Student: What surface does the binder cover on this target, the cell division protein ZapB from Capnocytophaga?

The target sequence: MEEWIQKIELLLPQVQLYVRSLEEKNSMLLGQVEALTHMLDKAQSEKQAYEQKYEALKVTQALLGSDEKRTEAKLKINSLIREIEQCIVQLSQDK

The starting design, a 74-residue minibinder: DSDDDAKDKEKKKEIFMELLEIFEDLRKEFRKLLKKKKKKNSMSSDEQKEYSDQRSKFAIAKAAMDALEEDIDD

Tutor: Its two helices cover a largely hydrophobic, helical surface that includes the target's Val59, Ile77, Leu80, Ile81, Ile84, Ile88 and Leu91, bordered by charged residues. All structures and binding outcomes here are model predictions, not measurements.

Student: With that design as the baseline, what do L19S, L20Y and I72T do?

Tutor: The predicted effect is neutral, so the baseline stays. In the binder's first helix, Ser19 gives up leucine's contact with target Val59, while Tyr20 keeps target Ile77 and trades Lys76 for Leu80. Thr72, in the second helix, leaves target Arg70. The pose shifts, and new contacts with target Ala56 and Leu57 may offset the losses.

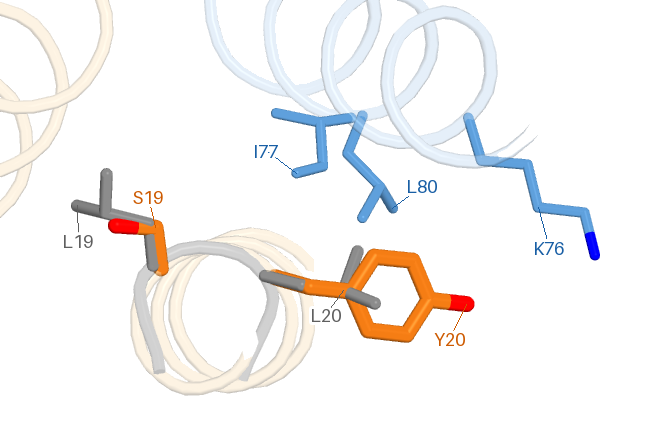
Binder edits L20Y and L19S near target Lys76, Ile77 and Leu80, with the old binder laid onto the new pose; old side chains are gray, new ones orange and target residues blue. Here and below, any dashes link polar atoms that lie close in one sampled model; the description keeps to bonds found in a majority of the models.

Student: What about F23V, F30Q and D71N?

Tutor: They bring a large predicted loss, with no reliable placement of the binder. Its first helix normally sets Phe23 against target Ile77, Leu80 and Ile81, and Phe30 against Ile84, Cys87 and Ile88. Shrinking one and making the other polar probably weakens this hydrophobic core. Binder Asp71 has no steady contact to lose.

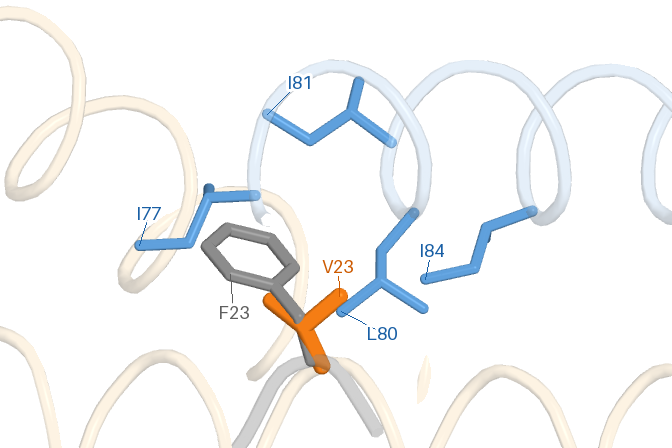
F23V near target Ile77, Leu80, Ile81 and Ile84, with the variant laid onto the earlier pose.

Student: And K13R, L34I and M65L?

Tutor: Predicted binding is essentially unchanged. In the first helix, Arg13 reaches target Leu64 and Gly65, and Ile34 keeps leucine's partners, Cys87, Gln90 and Leu91. In the second, Leu65 only grazes target Ile77 and Ile81, where methionine lies against Lys74 and Ile77. None is kept.

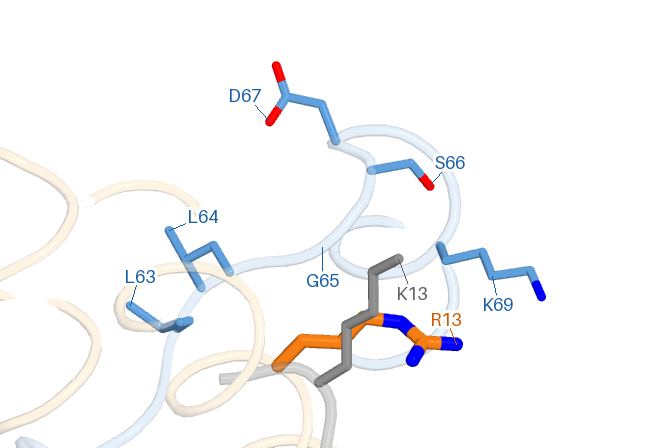
K13R beside target Leu63 through Asp67 and Lys69.

Student: How do A64V, E70S and D71E fare?

Tutor: They are computed to be neutral and are set aside. All sit in the binder's second helix. Val64 loses alanine's contact with target Val59, at no apparent cost, and positions 70 and 71 make no lasting contact before or after.

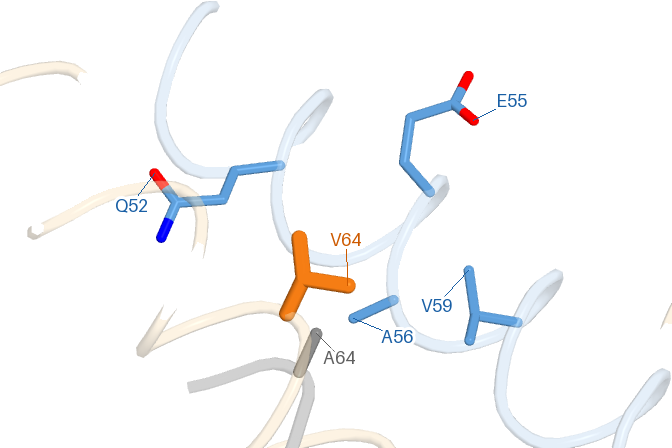
A64V near target Gln52, Glu55, Ala56 and Val59.

Student: What happens with D8E, F58I and A64G?

Tutor: The predicted effect is negative, and the pose becomes uncertain. The binder's second helix rests Phe58 on target Ile81, Ile84, Glu85 and Ile88, a span isoleucine may not cover. Glycine could also loosen that helix, while binder Asp8 merely brushes target Leu64. The causes can't be separated.

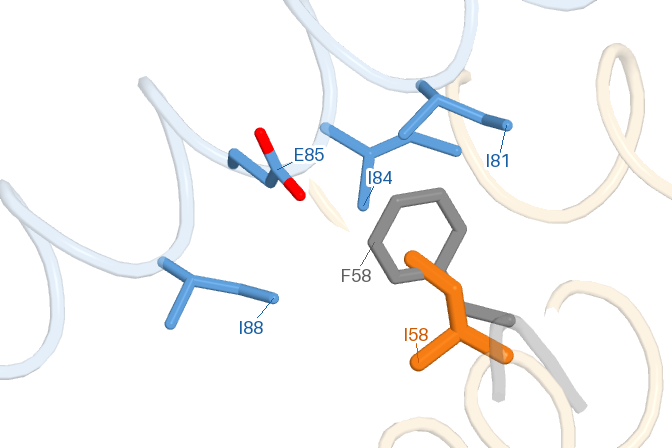
F58I with target Ile81, Ile84, Glu85 and Ile88.

Student: What about F30E, L34V and K38L?

Tutor: This variant is computed to be strongly unfavorable, with no dependable pose. Glu30 would put a charge against target Ile84, Cys87 and Ile88, where burying it is probably costly. Further along the first helix, Val34 has less reach toward target Leu91, and Leu38 cannot make lysine's hydrogen bond to target Gln90.

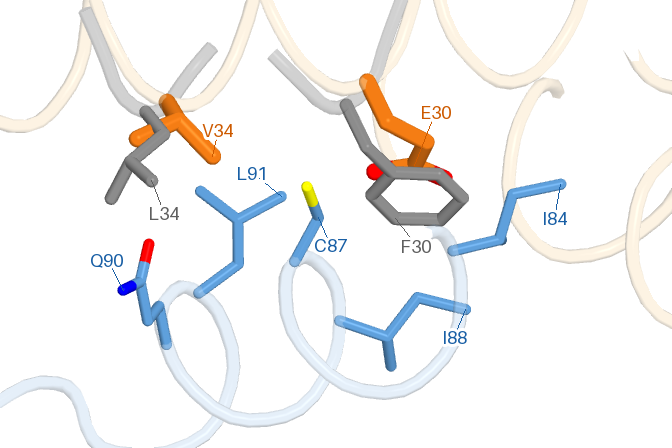
F30E and L34V with target Ile84, Cys87, Ile88, Gln90 and Leu91.

Student: And F16R with E24M?

Tutor: That is a predicted gain, and it becomes the baseline. The pose shifts as first-helix position 16 moves from target Arg70 and Ile77 to Thr60 and Leu63, and position 24 from Leu80 to Gln52, Glu55 and Ala56. Binder Asp25 gains a hydrogen bond to target Gln52, though the salt bridge from binder Lys62 to target Glu85 goes. Methionine may suit this patch because glutamate would face the like-charged Glu55, but neither edit is tested alone.

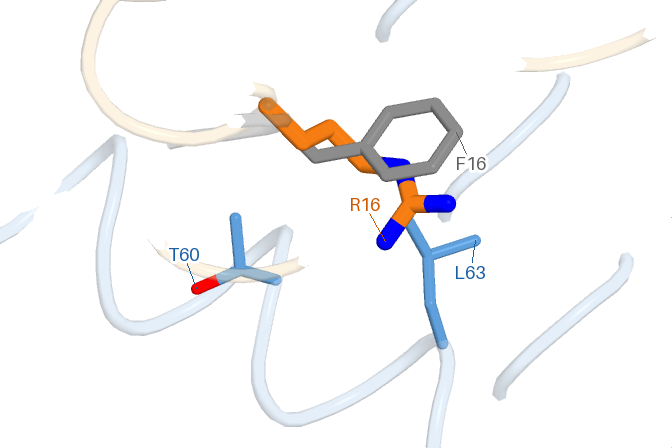
F16R near target Thr60 and Leu63, with the old binder laid onto the new pose.

Student: What do K37R and Y51F do?

Tutor: There is no clear predicted change, so the baseline holds. Near the first helix's end, Arg37 still hydrogen-bonds to the target backbone at Gln90 and Leu91, and adds a salt bridge with Asp94. In the second helix, Phe51 swaps tyrosine's hydrogen bond to target Ser92 for contact with Ile88.

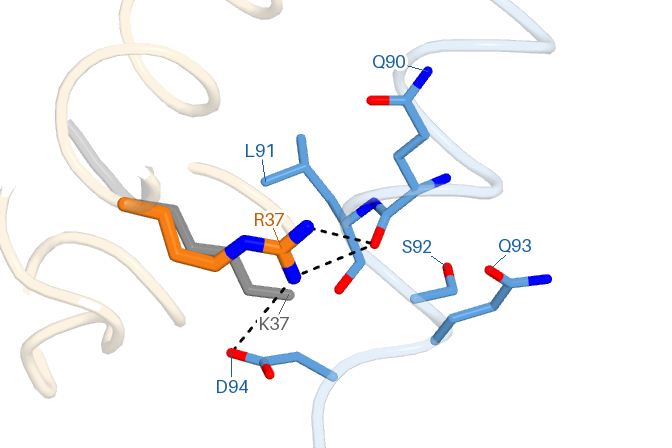
K37R beside target Gln90 through Asp94.

Student: How about L20M, E21R and K37E?

Tutor: A large loss is predicted, and the binder finds no convincing position. Its Leu20 now nestles among target Ala56, Val59 and Ile77, where methionine may fit differently. Arg21 would face the like-charged target Lys53, and Glu37 cannot donate lysine's hydrogen bonds to the target backbone. Any of these could contribute.

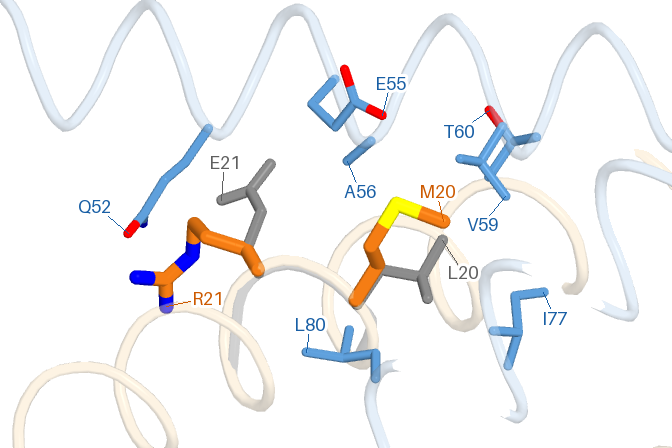
L20M and E21R near target Gln52, Glu55, Ala56, Val59 and Ile77, with the variant laid onto the earlier pose.

Student: And M24T with R31W?

Tutor: The predicted effect is strongly negative. The shorter Thr24 loses target Gln52, Glu55 and Ala56 and only skims Leu80. Trp31, two turns along, forfeits arginine's salt bridge with target Glu83 and hardly meets Cys87. Binder Arg16 also leaves target Thr60 and Leu63 for the like-charged Arg70, suggesting the first helix loses its seating.

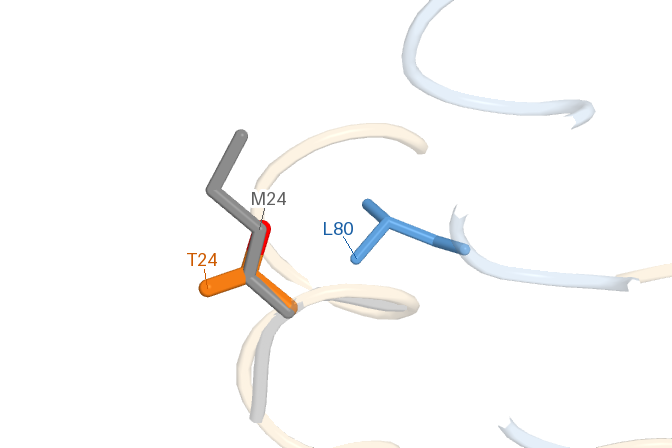
M24T near target Leu80, with the old binder laid onto the new pose.

Student: What comes of M17V, F23L and K37Q?

Tutor: These first-helix edits are computed to be favorable and form the new baseline. Val17 keeps target Ala56, Leu57 and Thr60, and Leu23 keeps Leu80 and Ile84 but drops Ile81. Gln37 hydrogen-bonds to the target backbone at Leu91 and Asp94. Binder Lys13 and Met65 pick up target Thr60 and Ile77, respectively, so smaller side chains may let the helices settle better.

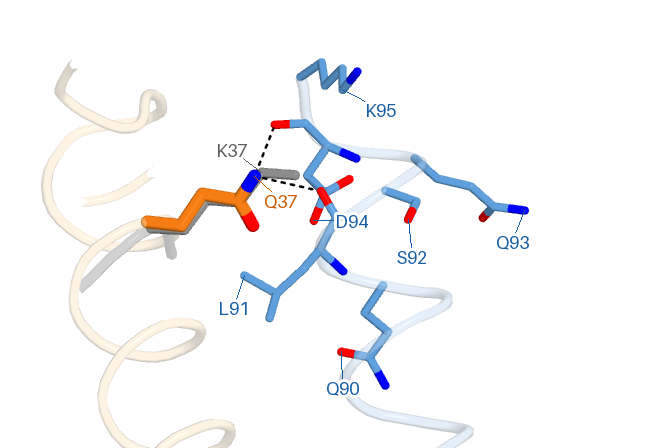
K37Q beside target Gln90 through Lys95.

Student: What about L20H, L26V and I72Q?

Tutor: They give a large predicted loss. Binder His20 keeps target Ala56 and Val59 but loses Ile77, and Gln72 keeps Arg70 but loses Leu63. Binder Val26 actually meets target Ile84 more closely than leucine does. More polar side chains at two hydrophobic contacts are the likelier cause.

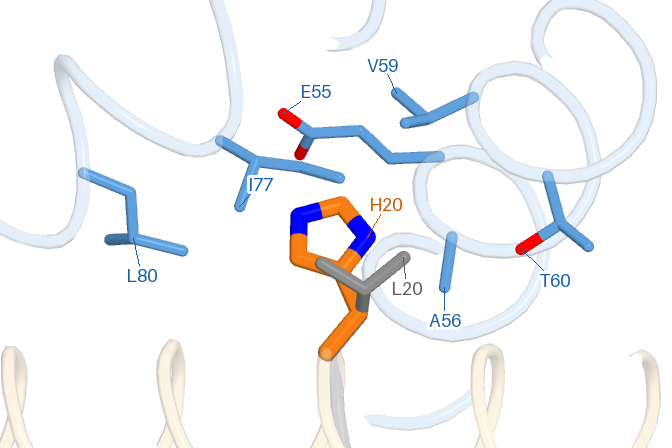
L20H with target Glu55, Ala56, Val59, Thr60, Ile77 and Leu80.

Student: And E21P, K62E and E69D?

Tutor: The variant is computed to be unfavorable. Pro21 loses target Lys53 and may distort the first helix. In the second, Glu62 gives up target Ile81 and sits near Glu85, probably repelling it. Asp69, like glutamate, scarcely reaches target Lys74.

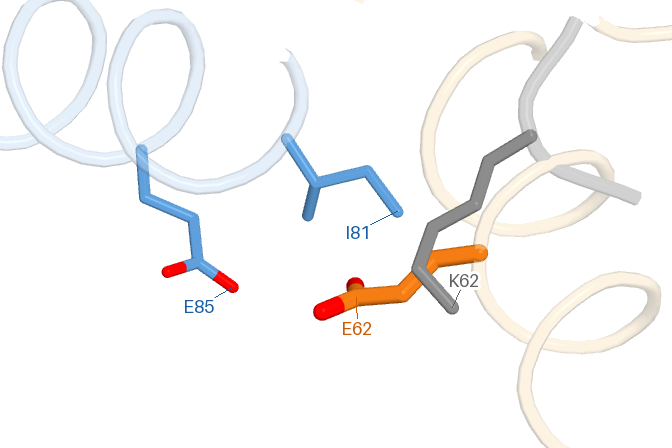
K62E with target Ile81 and Glu85.

Student: How do V17A, L23K and F30P fare?

Tutor: The predicted loss is large, with no trustworthy pose. Binder Ala17 offers less surface to target Leu57 and Thr60, and Lys23 would bring a charge to Leu80 and Ile84. Pro30 removes the ring covering target Ile84, Cys87 and Ile88, and probably kinks the first helix.

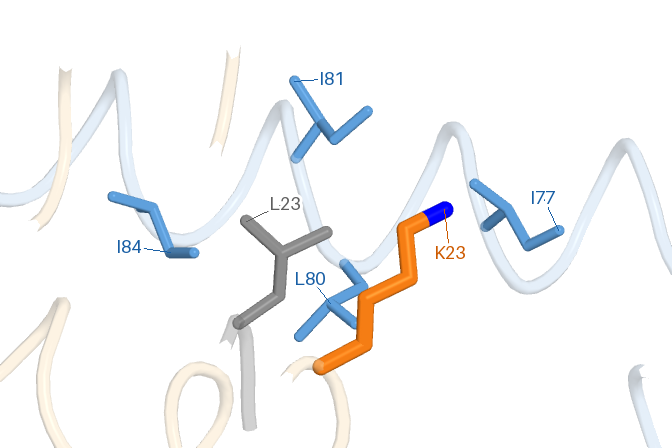
L23K near target Ile77, Leu80, Ile81 and Ile84, with the variant laid onto the earlier pose.

Student: What about L34M, Q37L and K38Q?

Tutor: The predicted effect is negligible, and the baseline stays. Binder Met34 keeps target Cys87, Gln90 and Leu91. Leu37 loses glutamine's backbone hydrogen bonds, and Gln38 loses lysine's faint contacts with target Gln90 and Asp94. Met43, in the binder's loop, now meets target Leu91 and may compensate.

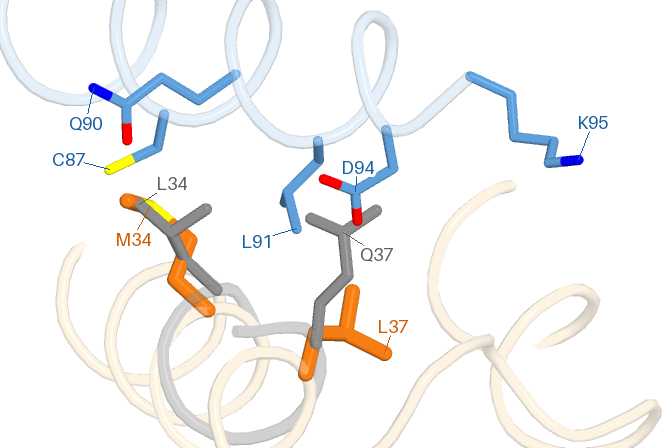
L34M and Q37L with target Cys87, Gln90, Leu91, Asp94 and Lys95.

Student: And L20E, R31H and R55K?

Tutor: They are computed to be highly unfavorable, leaving the pose unresolved. Binder Glu20 would place a charge among target Ala56, Val59 and Ile77, and His31 is unlikely to preserve the salt bridge with Glu83. Lys55 seems a milder change, replacing a second-helix arginine that leans on target Ile88.

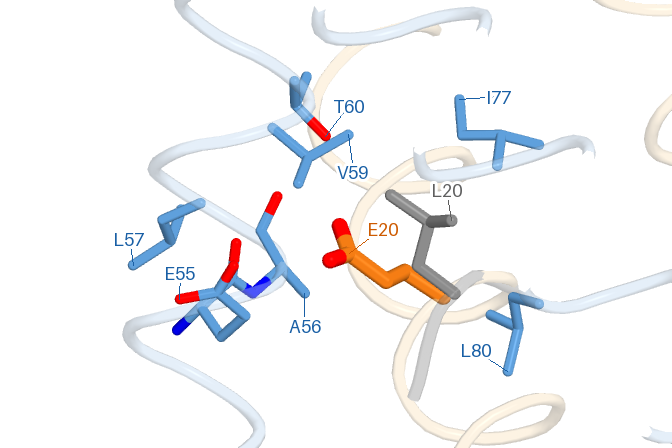
L20E near target Ala56, Val59, Ile77 and Leu80, with the variant laid onto the earlier pose.

Student: What do R16I, Y51F and E69I do?

Tutor: Their predicted effect is positive, making this the baseline. Binder Ile16 keeps target Thr60 and adds Leu63 and Leu64. Ile69 lies against target Leu63, Lys74 and Ile77, where glutamate only grazes Lys74. Phe51 again trades target Ser92 for Ile88. Since Y51F also appears in a neutral variant, hydrophobic cover around Leu63 is the likelier explanation.

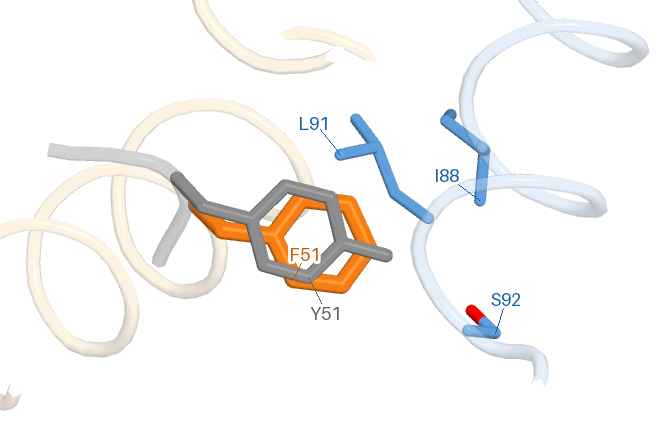
Y51F with target Ile88, Leu91 and Ser92.

Student: How about K13T, E21A and K28S?

Tutor: Predicted binding stays level, so they are not kept. Along the first helix, Thr13 retains target Thr60 but not Leu64, Ala21 loses the salt bridge to Lys53, and Ser28 loses the hydrogen bond to Gln48. These polar links appear dispensable, perhaps because water competes for them.

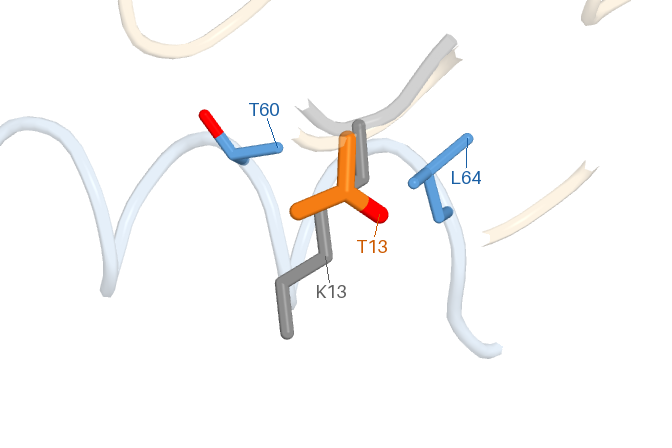
K13T with target Thr60 and Leu64.

Student: And D25Q with L34I?

Tutor: The pair is computed to be neutral and is left out. Binder Gln25 preserves aspartate's hydrogen bond to target Gln52, and Ile34 again covers Cys87, Gln90 and Leu91. Binder Gln37 loses its hydrogen bond to the backbone of target Leu91, without evident penalty.

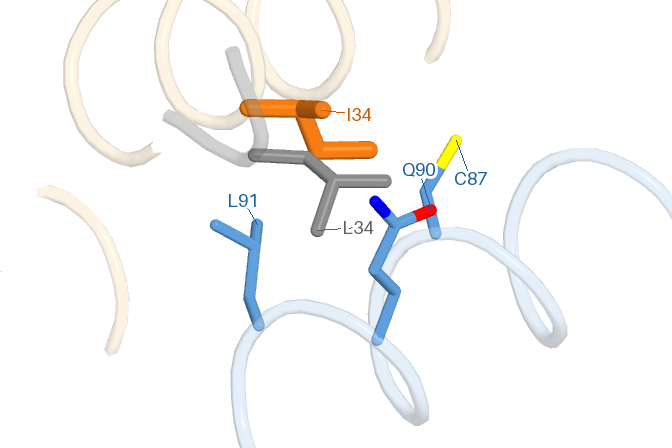
L34I with target Cys87, Gln90 and Leu91.

Student: Which design is best overall?

Tutor: The one carrying F16I (by way of arginine), M17V, F23L, E24M, K37Q, Y51F and E69I. It shows a large predicted gain over the start, with a confidently modelled interface.

Its sequence: DSDDDAKDKEKKKEIIVELLEILMDLRKEFRKLLKKQKKKNSMSSDEQKEFSDQRSKFAIAKAAMDALIEDIDD

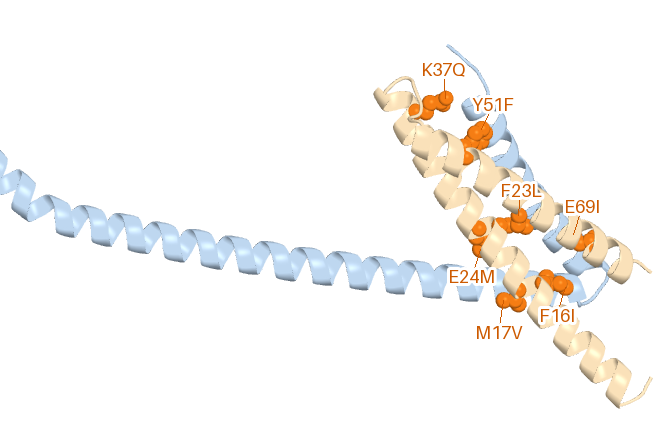
The final complex, with the target pale blue, the binder pale orange and side chains that differ from the start as orange spheres.

Student: So what does this target want from a binder?

Tutor: The predictions favor continuous hydrophobic cover, though edits come in groups, so individual roles are inferred. At the center, that means binder Leu20 against target Ala56, Val59 and Ile77, leucine or phenylalanine at 23 against Leu80 and Ile84, and Phe30 and Phe58 over Ile84 and Ile88. At one end, binder isoleucines 16, 69 and 72 surround target Leu63. At the other, leucine, isoleucine or methionine at 34 covers Leu91.

Along the edges, they favor binder Met24 beside target Ala56 and Arg31 paired with Glu83, while positions 13, 25 and 28 look tolerant. They disfavor charged or strongly polar side chains at 20, 23 and 30, prolines within the first helix, and like charges facing target Lys53 or Glu85.